The target was a bacterial GIY-YIG domain-containing protein. Its binding site lay mainly along a helix near the C-terminus, bordered by neighboring strands and loops.

Target sequence: MDKSAIKKAYKHTKQPMGVYRIRNSQNDKVFIGFATDLPARFNRHKAELKFGSHRNSELQGIWNSFGESAFEFEILDVLDHEKNTQASPVEELHVLAEMWFQKLKKTGDSIVYLKNG

Starting nanobody (VHH) sequence: QVQLQESGGGLVQPGGSLRLSCAASGDISSIIWFGWYRQAPGHQRELVAVKLRGDREFYTESVKGRFTISRDNARKMVYLQMNSLKPEDTAVYYCNAAKYYDPDDDYDLENYWGQGTQVTVSS

Folding the sequences together gives this model.
Amino acid sequence: MDKSAIKKAYKHTKQPMGVYRIRNSQNDKVFIGFATDLPARFNRHKAELKFGSHRNSELQGIWNSFGESAFEFEILDVLDHEKNTQASPVEELHVLAEMWFQKLKKTGDSIVYLKNG
Amino acid sequence: QVQLQESGGGLVQPGGSLRLSCAASGDISSIIWFGWYRQAPGHQRELVAVKLRGDREFYTESVKGRFTISRDNARKMVYLQMNSLKPEDTAVYYCNAAKYYDPDDDYDLENYWGQGTQVTVSS
């Protein structure tokens, strides 16, 4: 099995979970969320925004006004749940996201917390 | 419904210790975490510590190694042990509890807050 196939199999079987932000490079608006599968969540956001059906009307509006190229999707933190057998990943992600929300509020950015992460 | 009442605040010298208590009443079985927040004059309320229902603990960086959150489920109490206190720890400290607002709306939280207890650290 070559190196490329091994890397692809590894990525396919273990997806990062964590906290992320969607930011508009043209203003200080930042959207914070979390997901148990970060690549899939980013793809879902982009698909919904491109289709015009995103559940967050503020994010959809800004997307429509500035276009995709104005937005950055960034992982802020990755949760290593494999070492924690007692708490659910979603509960830990909520706390991690709250910590990041508080941290980013201190910078003066306009922060929106995304429901359903 | 959950109600929270804080106690244990006061005036303390730098380097001193205080233990904050939070008495919870009502049905706490659905609470996913208890936490402590603080708010200094002219600042936004900030997270200090959280204790999840799996005994996981999270702390803001400025208090790691100095503060310890704990809970006593039998007495419905939550505590914040604060050691090596600094003037920048001066704030009103709020007990917090969170649960999911609607089981069908997975990530929407309902938060409960106490009235707050003043901690003042001054030389």

Residues are numbered sequentially along each chain, not by an antibody scheme. All structures and outcomes here were computed; none of these binders was made or assayed. Each step was compared with the reference, the best design up to that point.

## Step 1: p.Asp102Ile

The CDR3 substitution p.Asp102Ile ranked higher than the starting design and became the reference. The aspartate had made no steady contact, while isoleucine grazed target Val90. The pose shifted, and binder Tyr100 also settled against that valine. A nonpolar side chain may have suited this patch better than a charge, though the rearrangement could have mattered as much.

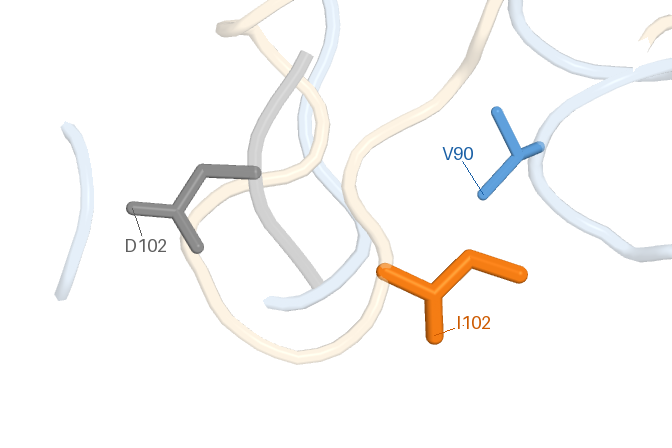
The p.Asp102Ile site near target Val90, with the old binder overlaid on the new pose, the old side chain gray, the new one orange and target residues blue. Here and below, any dashes link polar atoms that lie close in one sampled model; the text follows the consensus of the predictions, so the two can differ.

## Step 2: p.Tyr100His + p.Asp105Glu

With p.Tyr100His + p.Asp105Glu in CDR3, the design came out far behind in the prediction and was dropped. Binder Tyr100 had rested against target Val90 and His94, hydrogen-bonding to the latter, and binder Asp105 had formed a salt bridge with target Arg41. The variant could not be placed reliably, and this step alone could not separate the two substitutions.

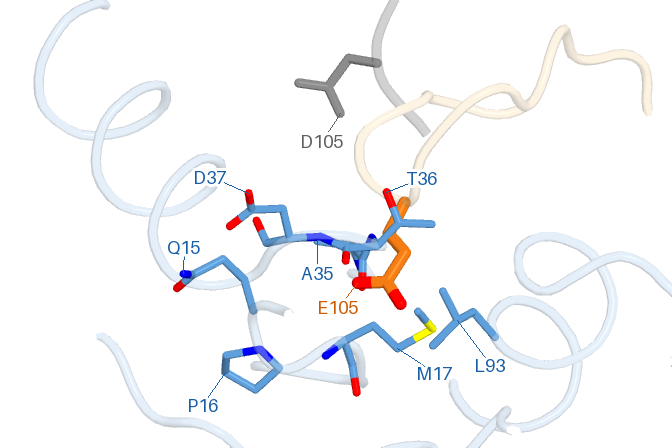
The p.Asp105Glu site near target Ala35, Thr36 and Asp37, with the variant overlaid on the earlier pose.

## Step 3: p.Asp108Gly

Predicted affinity decreased sharply with p.Asp108Gly, so the reference stayed. This CDR3 aspartate had formed salt bridges with target Arg44 and Arg55; with glycine, no trustworthy pose emerged. Glycine removes the charge and loosens the backbone, and either effect might have unsettled the loop.

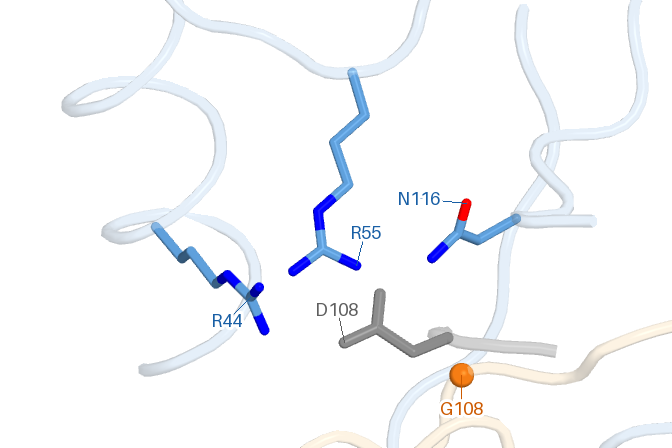
The p.Asp108Gly variant overlaid on the earlier pose, with target Arg44, Arg55 and Asn116.

## Step 4: p.Ile32Asn + p.Ala98Lys

The pair p.Ile32Asn + p.Ala98Lys came out ahead in the prediction, and both were carried forward. In CDR1, Asn32 kept isoleucine's packing against target Glu91 and added a hydrogen bond, which an amide can donate to a carboxylate. In CDR3, Lys98 lay against target His94, which the shorter alanine had scarcely reached. The pose also shifted, bringing framework Glu46 into a salt bridge with target Lys106 and framework Leu47 into contact with target Met99 and Gln102. Either substitution could have contributed.

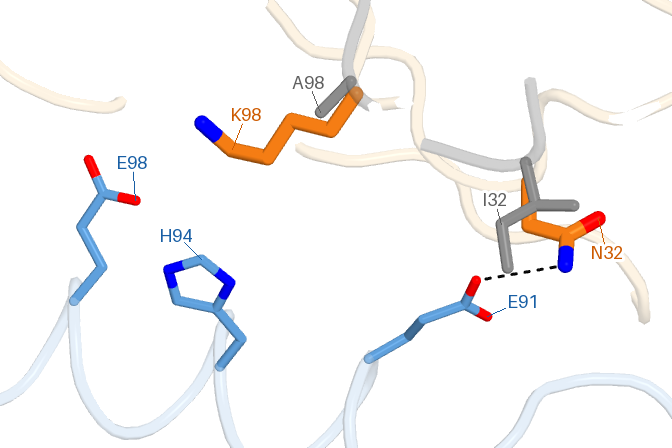
The p.Ile32Asn + p.Ala98Lys sites with target Glu91, His94 and Glu98, the old binder overlaid on the new pose.

## Step 5: p.Pro103Lys + p.Tyr107Val

The CDR3 combination p.Pro103Lys + p.Tyr107Val ranked lower and was set aside. Binder Tyr107 had spanned target Phe34, His94 and Lys115, whereas valine reached only target Val90. Binder Lys103 lost proline's faint contact with target Ser88 and Val90. Losing the broad aromatic ring was a plausible cause, but so was losing proline's restraint on the loop.

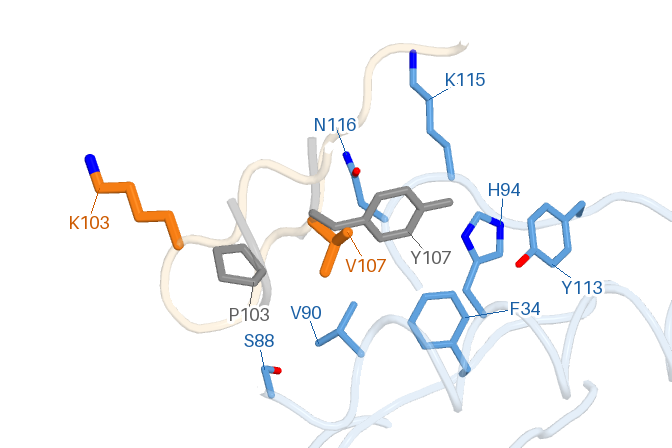
The p.Pro103Lys + p.Tyr107Val sites among target Phe34, Ser88, Val90, His94 and Lys115.

## Step 6: p.Tyr59Leu + p.Pro103Tyr

Predicted affinity was essentially unchanged by p.Tyr59Leu + p.Pro103Tyr, and neither was kept. At CDR2 position 59, both side chains merely brushed target Met99. In CDR3, Tyr103 found no steady partner where proline had made glancing contacts. Both positions appeared peripheral, although offsetting effects could not be excluded.

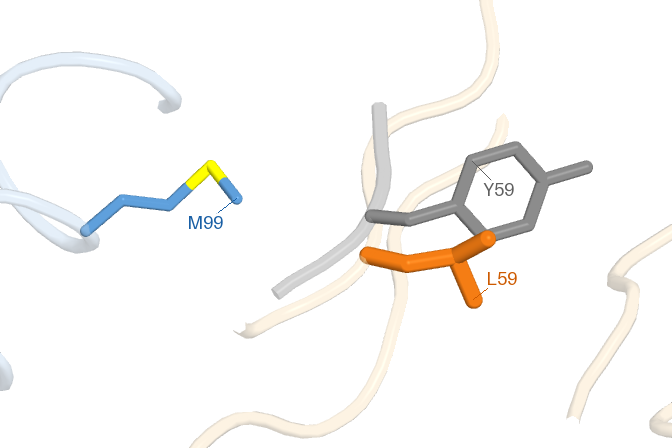
The p.Tyr59Leu site beside target Met99.

## Step 7: p.Leu52Asp + p.Arg53Gln

In CDR2, p.Leu52Asp + p.Arg53Gln was expected to reduce affinity greatly and was discarded. Binder Leu52 had nestled against target Glu91, Glu92 and Val95, while binder Arg53 had only skimmed the preceding target loop. The variant had no dependable pose. Placing a carboxylate beside two glutamates while removing a neighboring positive charge probably added repulsion to the loss of packing.

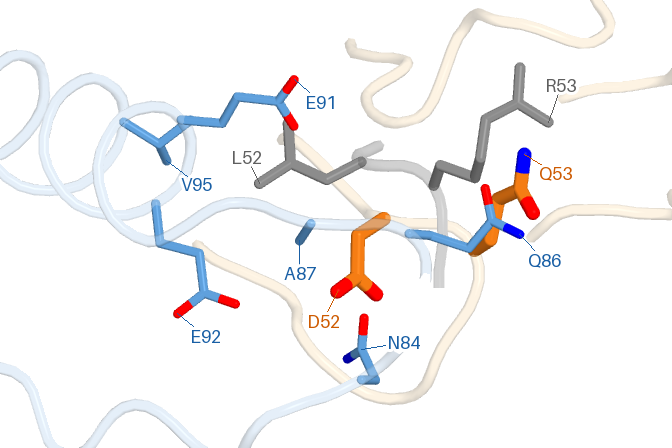
The p.Leu52Asp + p.Arg53Gln sites with target Gln86, Ala87, Glu91, Glu92 and Val95.

## Step 8: p.Asp105Phe

The substitution p.Asp105Phe came out behind in the prediction, leaving the reference in place. The CDR3 aspartate had fitted against target Ala35 and Thr36, hydrogen-bonded to that threonine's backbone and side chain, and paired with target Arg41. Phenylalanine only grazed target Arg41 and Arg44. Its ring could replace neither the hydrogen bonds nor the charge, which likely explained the decline.

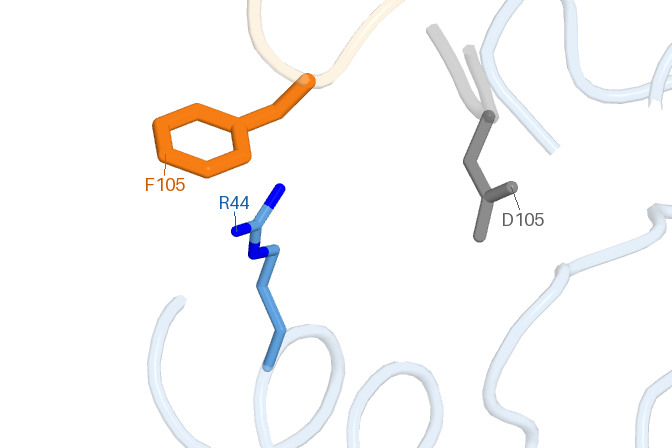
The p.Asp105Phe site near target Arg44, with the old binder overlaid on the new pose.

## Step 9: p.Trp33Arg + p.Glu57Leu

Predicted affinity increased with p.Trp33Arg + p.Glu57Leu, and this variant became the reference. In CDR1, Trp33 had covered target His94 and Val95. Arginine kept the valine contact and added a salt bridge to target Glu98, its long stem and charged tip suiting a helix that mixed nonpolar and acidic residues. CDR2 position 57 made no steady contact before or after. The contacts therefore pointed toward Arg33, but its contribution was not isolated.

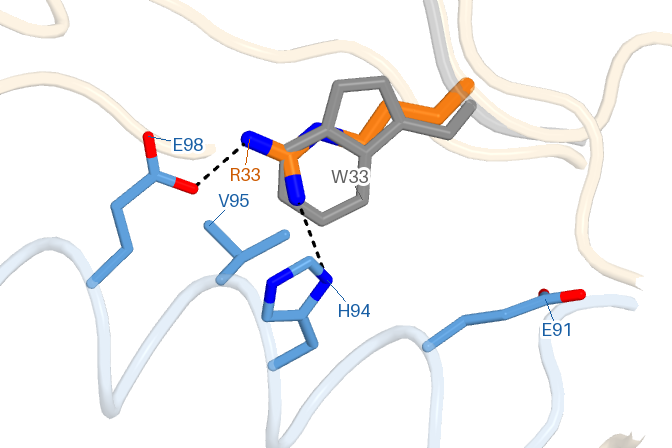
The p.Trp33Arg site with target Glu91, His94, Val95 and Glu98.

## Step 10: p.Leu52Phe + p.Asp105Tyr

The design carrying p.Leu52Phe + p.Asp105Tyr ranked far lower and was not retained. In CDR2, Phe52 met the same target residues as leucine: Ala87, Glu91, Glu92 and Val95. In CDR3, Tyr105 lost aspartate's whole network with target Ala35, Thr36 and Arg41. That loss echoed step 8, although a poorer fit of Phe52 might have added to it.

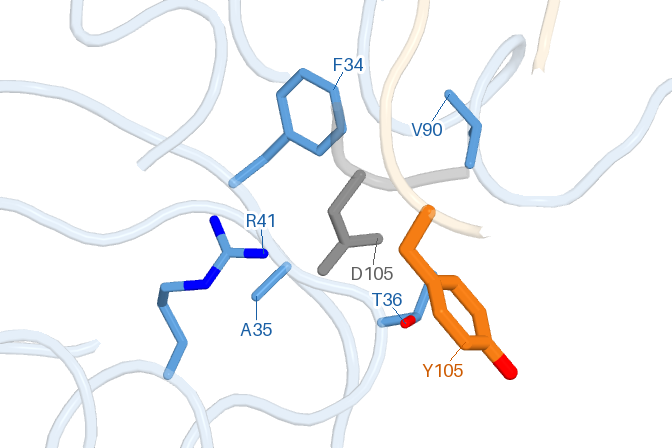
The p.Asp105Tyr site near target Ala35, Thr36 and Arg41.

## Step 11: p.Asn32Ile

The CDR1 reversion p.Asn32Ile was expected to reduce affinity, so asparagine stayed. Isoleucine still leaned on target Glu91 but could not hydrogen-bond to it, and binder Tyr100 lost its hold on target His94. By undoing just one half of step 4, this variant showed that Asn32 mattered in its own right, probably through its hydrogen bond.

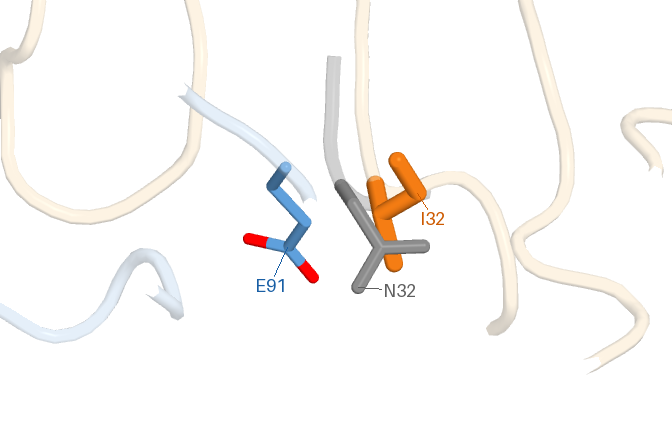
The p.Asn32Ile site beside target Glu91.

## Step 12: p.Asp105Glu

On its own, p.Asp105Glu ranked about level with the reference and was not adopted. Glutamate reproduced aspartate's contacts with target Ala35, Thr36 and Arg41, suggesting that the carboxylate mattered more than side-chain length. This also made p.Tyr100His the likelier cause of the decline in step 2, although the reference had changed since then.

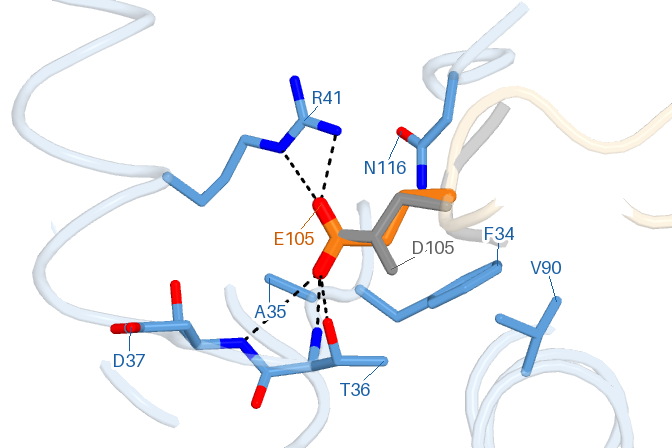
The p.Asp105Glu site among target Ala35, Thr36, Asp37 and Arg41.

## Step 13: p.Leu52Trp

With p.Leu52Trp, predicted affinity decreased steeply, and leucine was retained. Its CDR2 seat among target Ala87, Glu91, Glu92 and Val95 may have been too tight for a bulky indole ring. Because the variant yielded no reliable pose, crowding remained an inference.

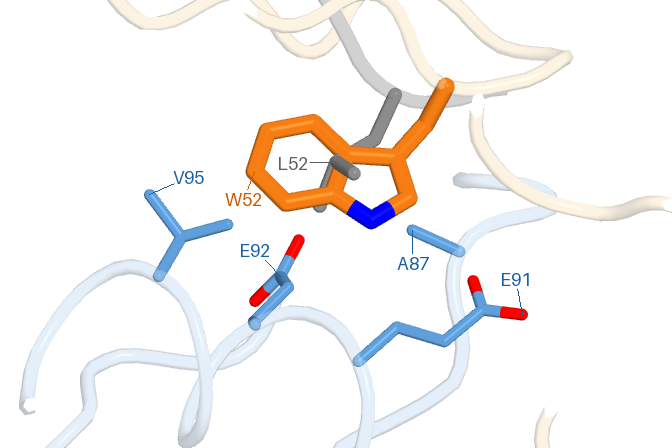
The p.Leu52Trp site with target Ala87, Glu91, Glu92 and Val95.

## Step 14: p.Leu52Ala + p.Gly54Asp

The CDR2 pair p.Leu52Ala + p.Gly54Asp fell far behind in the prediction and was dropped. Binder Leu52 had filled the seat just described, and binder Gly54 had lightly touched target Gln86; the variant could not be positioned with confidence. Alanine may have left a gap, while aspartate brought negative charge toward an acidic surface and removed glycine's flexibility. These effects could not be separated.

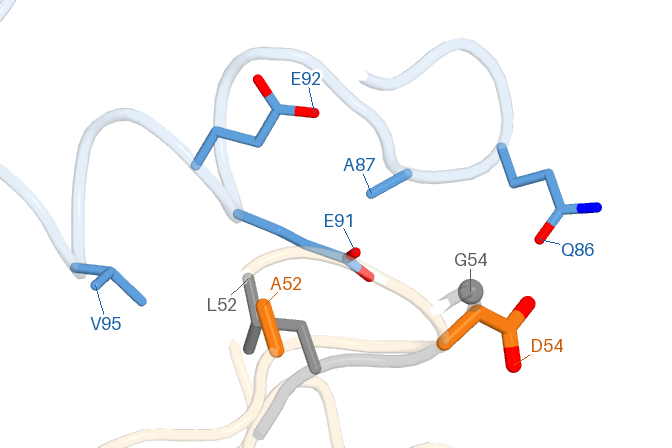
The p.Leu52Ala + p.Gly54Asp sites with target Gln86, Ala87, Glu91, Glu92 and Val95.

## Step 15: p.Lys99Thr

The substitution p.Lys99Thr left predicted affinity about the same, and the reference stood. Neither side chain at this CDR3 position steadily engaged the target. The salt bridge between binder Asp108 and target Lys115 disappeared, suggesting that this particular pairing contributed little.

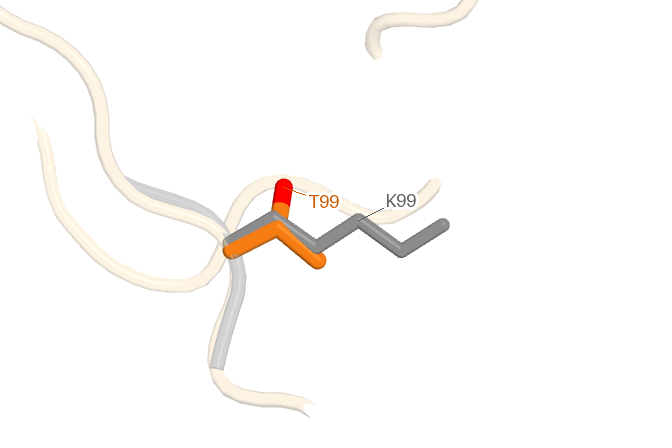
The p.Lys99Thr site, with no target residue near enough to be drawn.

## Step 16: p.Arg33Lys + p.Tyr100Pro

Together, p.Arg33Lys + p.Tyr100Pro ranked much lower and were rejected. In CDR1, Lys33 hardly reached target Glu98, losing arginine's salt bridge and its contact with target Val95. In CDR3, Pro100 only brushed target Glu91, whereas tyrosine had lain against it and hydrogen-bonded to target His94. Binder Asp105 also lost some contacts, so proline may have distorted the loop, but either substitution could have been costly.

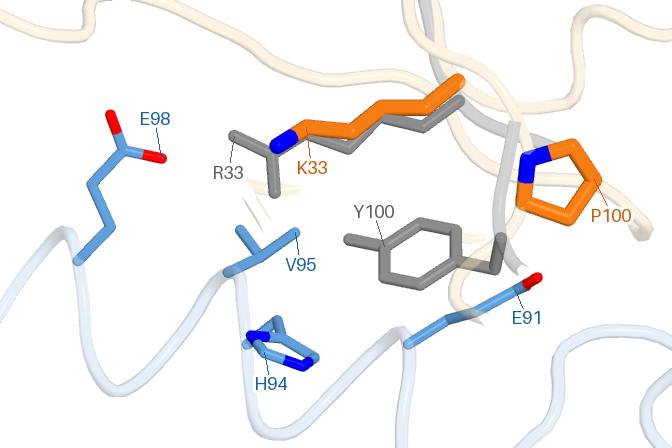
The p.Arg33Lys + p.Tyr100Pro sites with target Glu91, His94, Val95 and Glu98.

## The resulting design

The best design was the reference set in step 9, carrying p.Ile32Asn + p.Trp33Arg + p.Glu57Leu + p.Ala98Lys + p.Asp102Ile. It ranked far higher than the start, and its interface was predicted with confidence.

Final sequence: QVQLQESGGGLVQPGGSLRLSCAASGDISSINRFGWYRQAPGHQRELVAVKLRGDRLFYTESVKGRFTISRDNARKMVYLQMNSLKPEDTAVYYCNAKKYYIPDDDYDLENYWGQGTQVTVSS

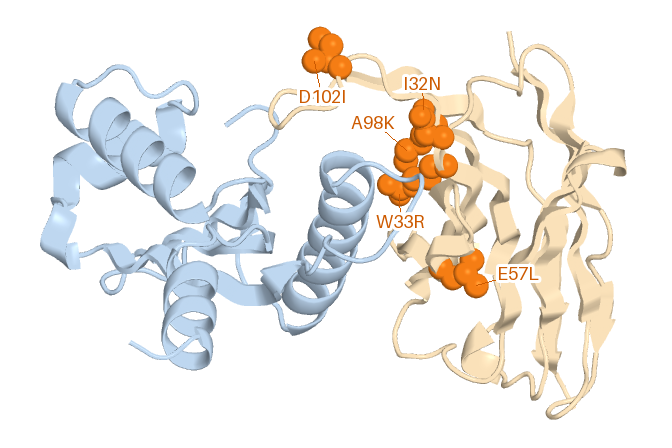
The whole final complex, with the target pale blue, the binder pale orange and side chains that differ from the start as orange spheres.

Along the target's acidic helix, the predictions favored polar partners around a nonpolar center. Binder Asn32 offered a hydrogen bond to target Glu91, and binder Arg33, never changed alone, offered a positive charge to target Glu98. Binder Leu47, Val50, Leu52 and Phe58 covered the patch around target Val95 and Met99. Medium-sized, nonpolar leucine was preferred at position 52: every variant replacing it ranked far lower, though only tryptophan was tried singly.

In CDR3, the predictions favored a carboxylate at 105, either aspartate or glutamate, facing target Thr36 and Arg41. They also favored isoleucine over aspartate at 102 and, on evidence from paired substitutions, tyrosines at 100 and 107 around target His94. Binder positions 59, 99 and 103 appeared more tolerant. The changes to avoid were aromatic rings at 105, glycine at 108, isoleucine at 32, loss of either interface tyrosine, and bulky, very small or acidic side chains at 52.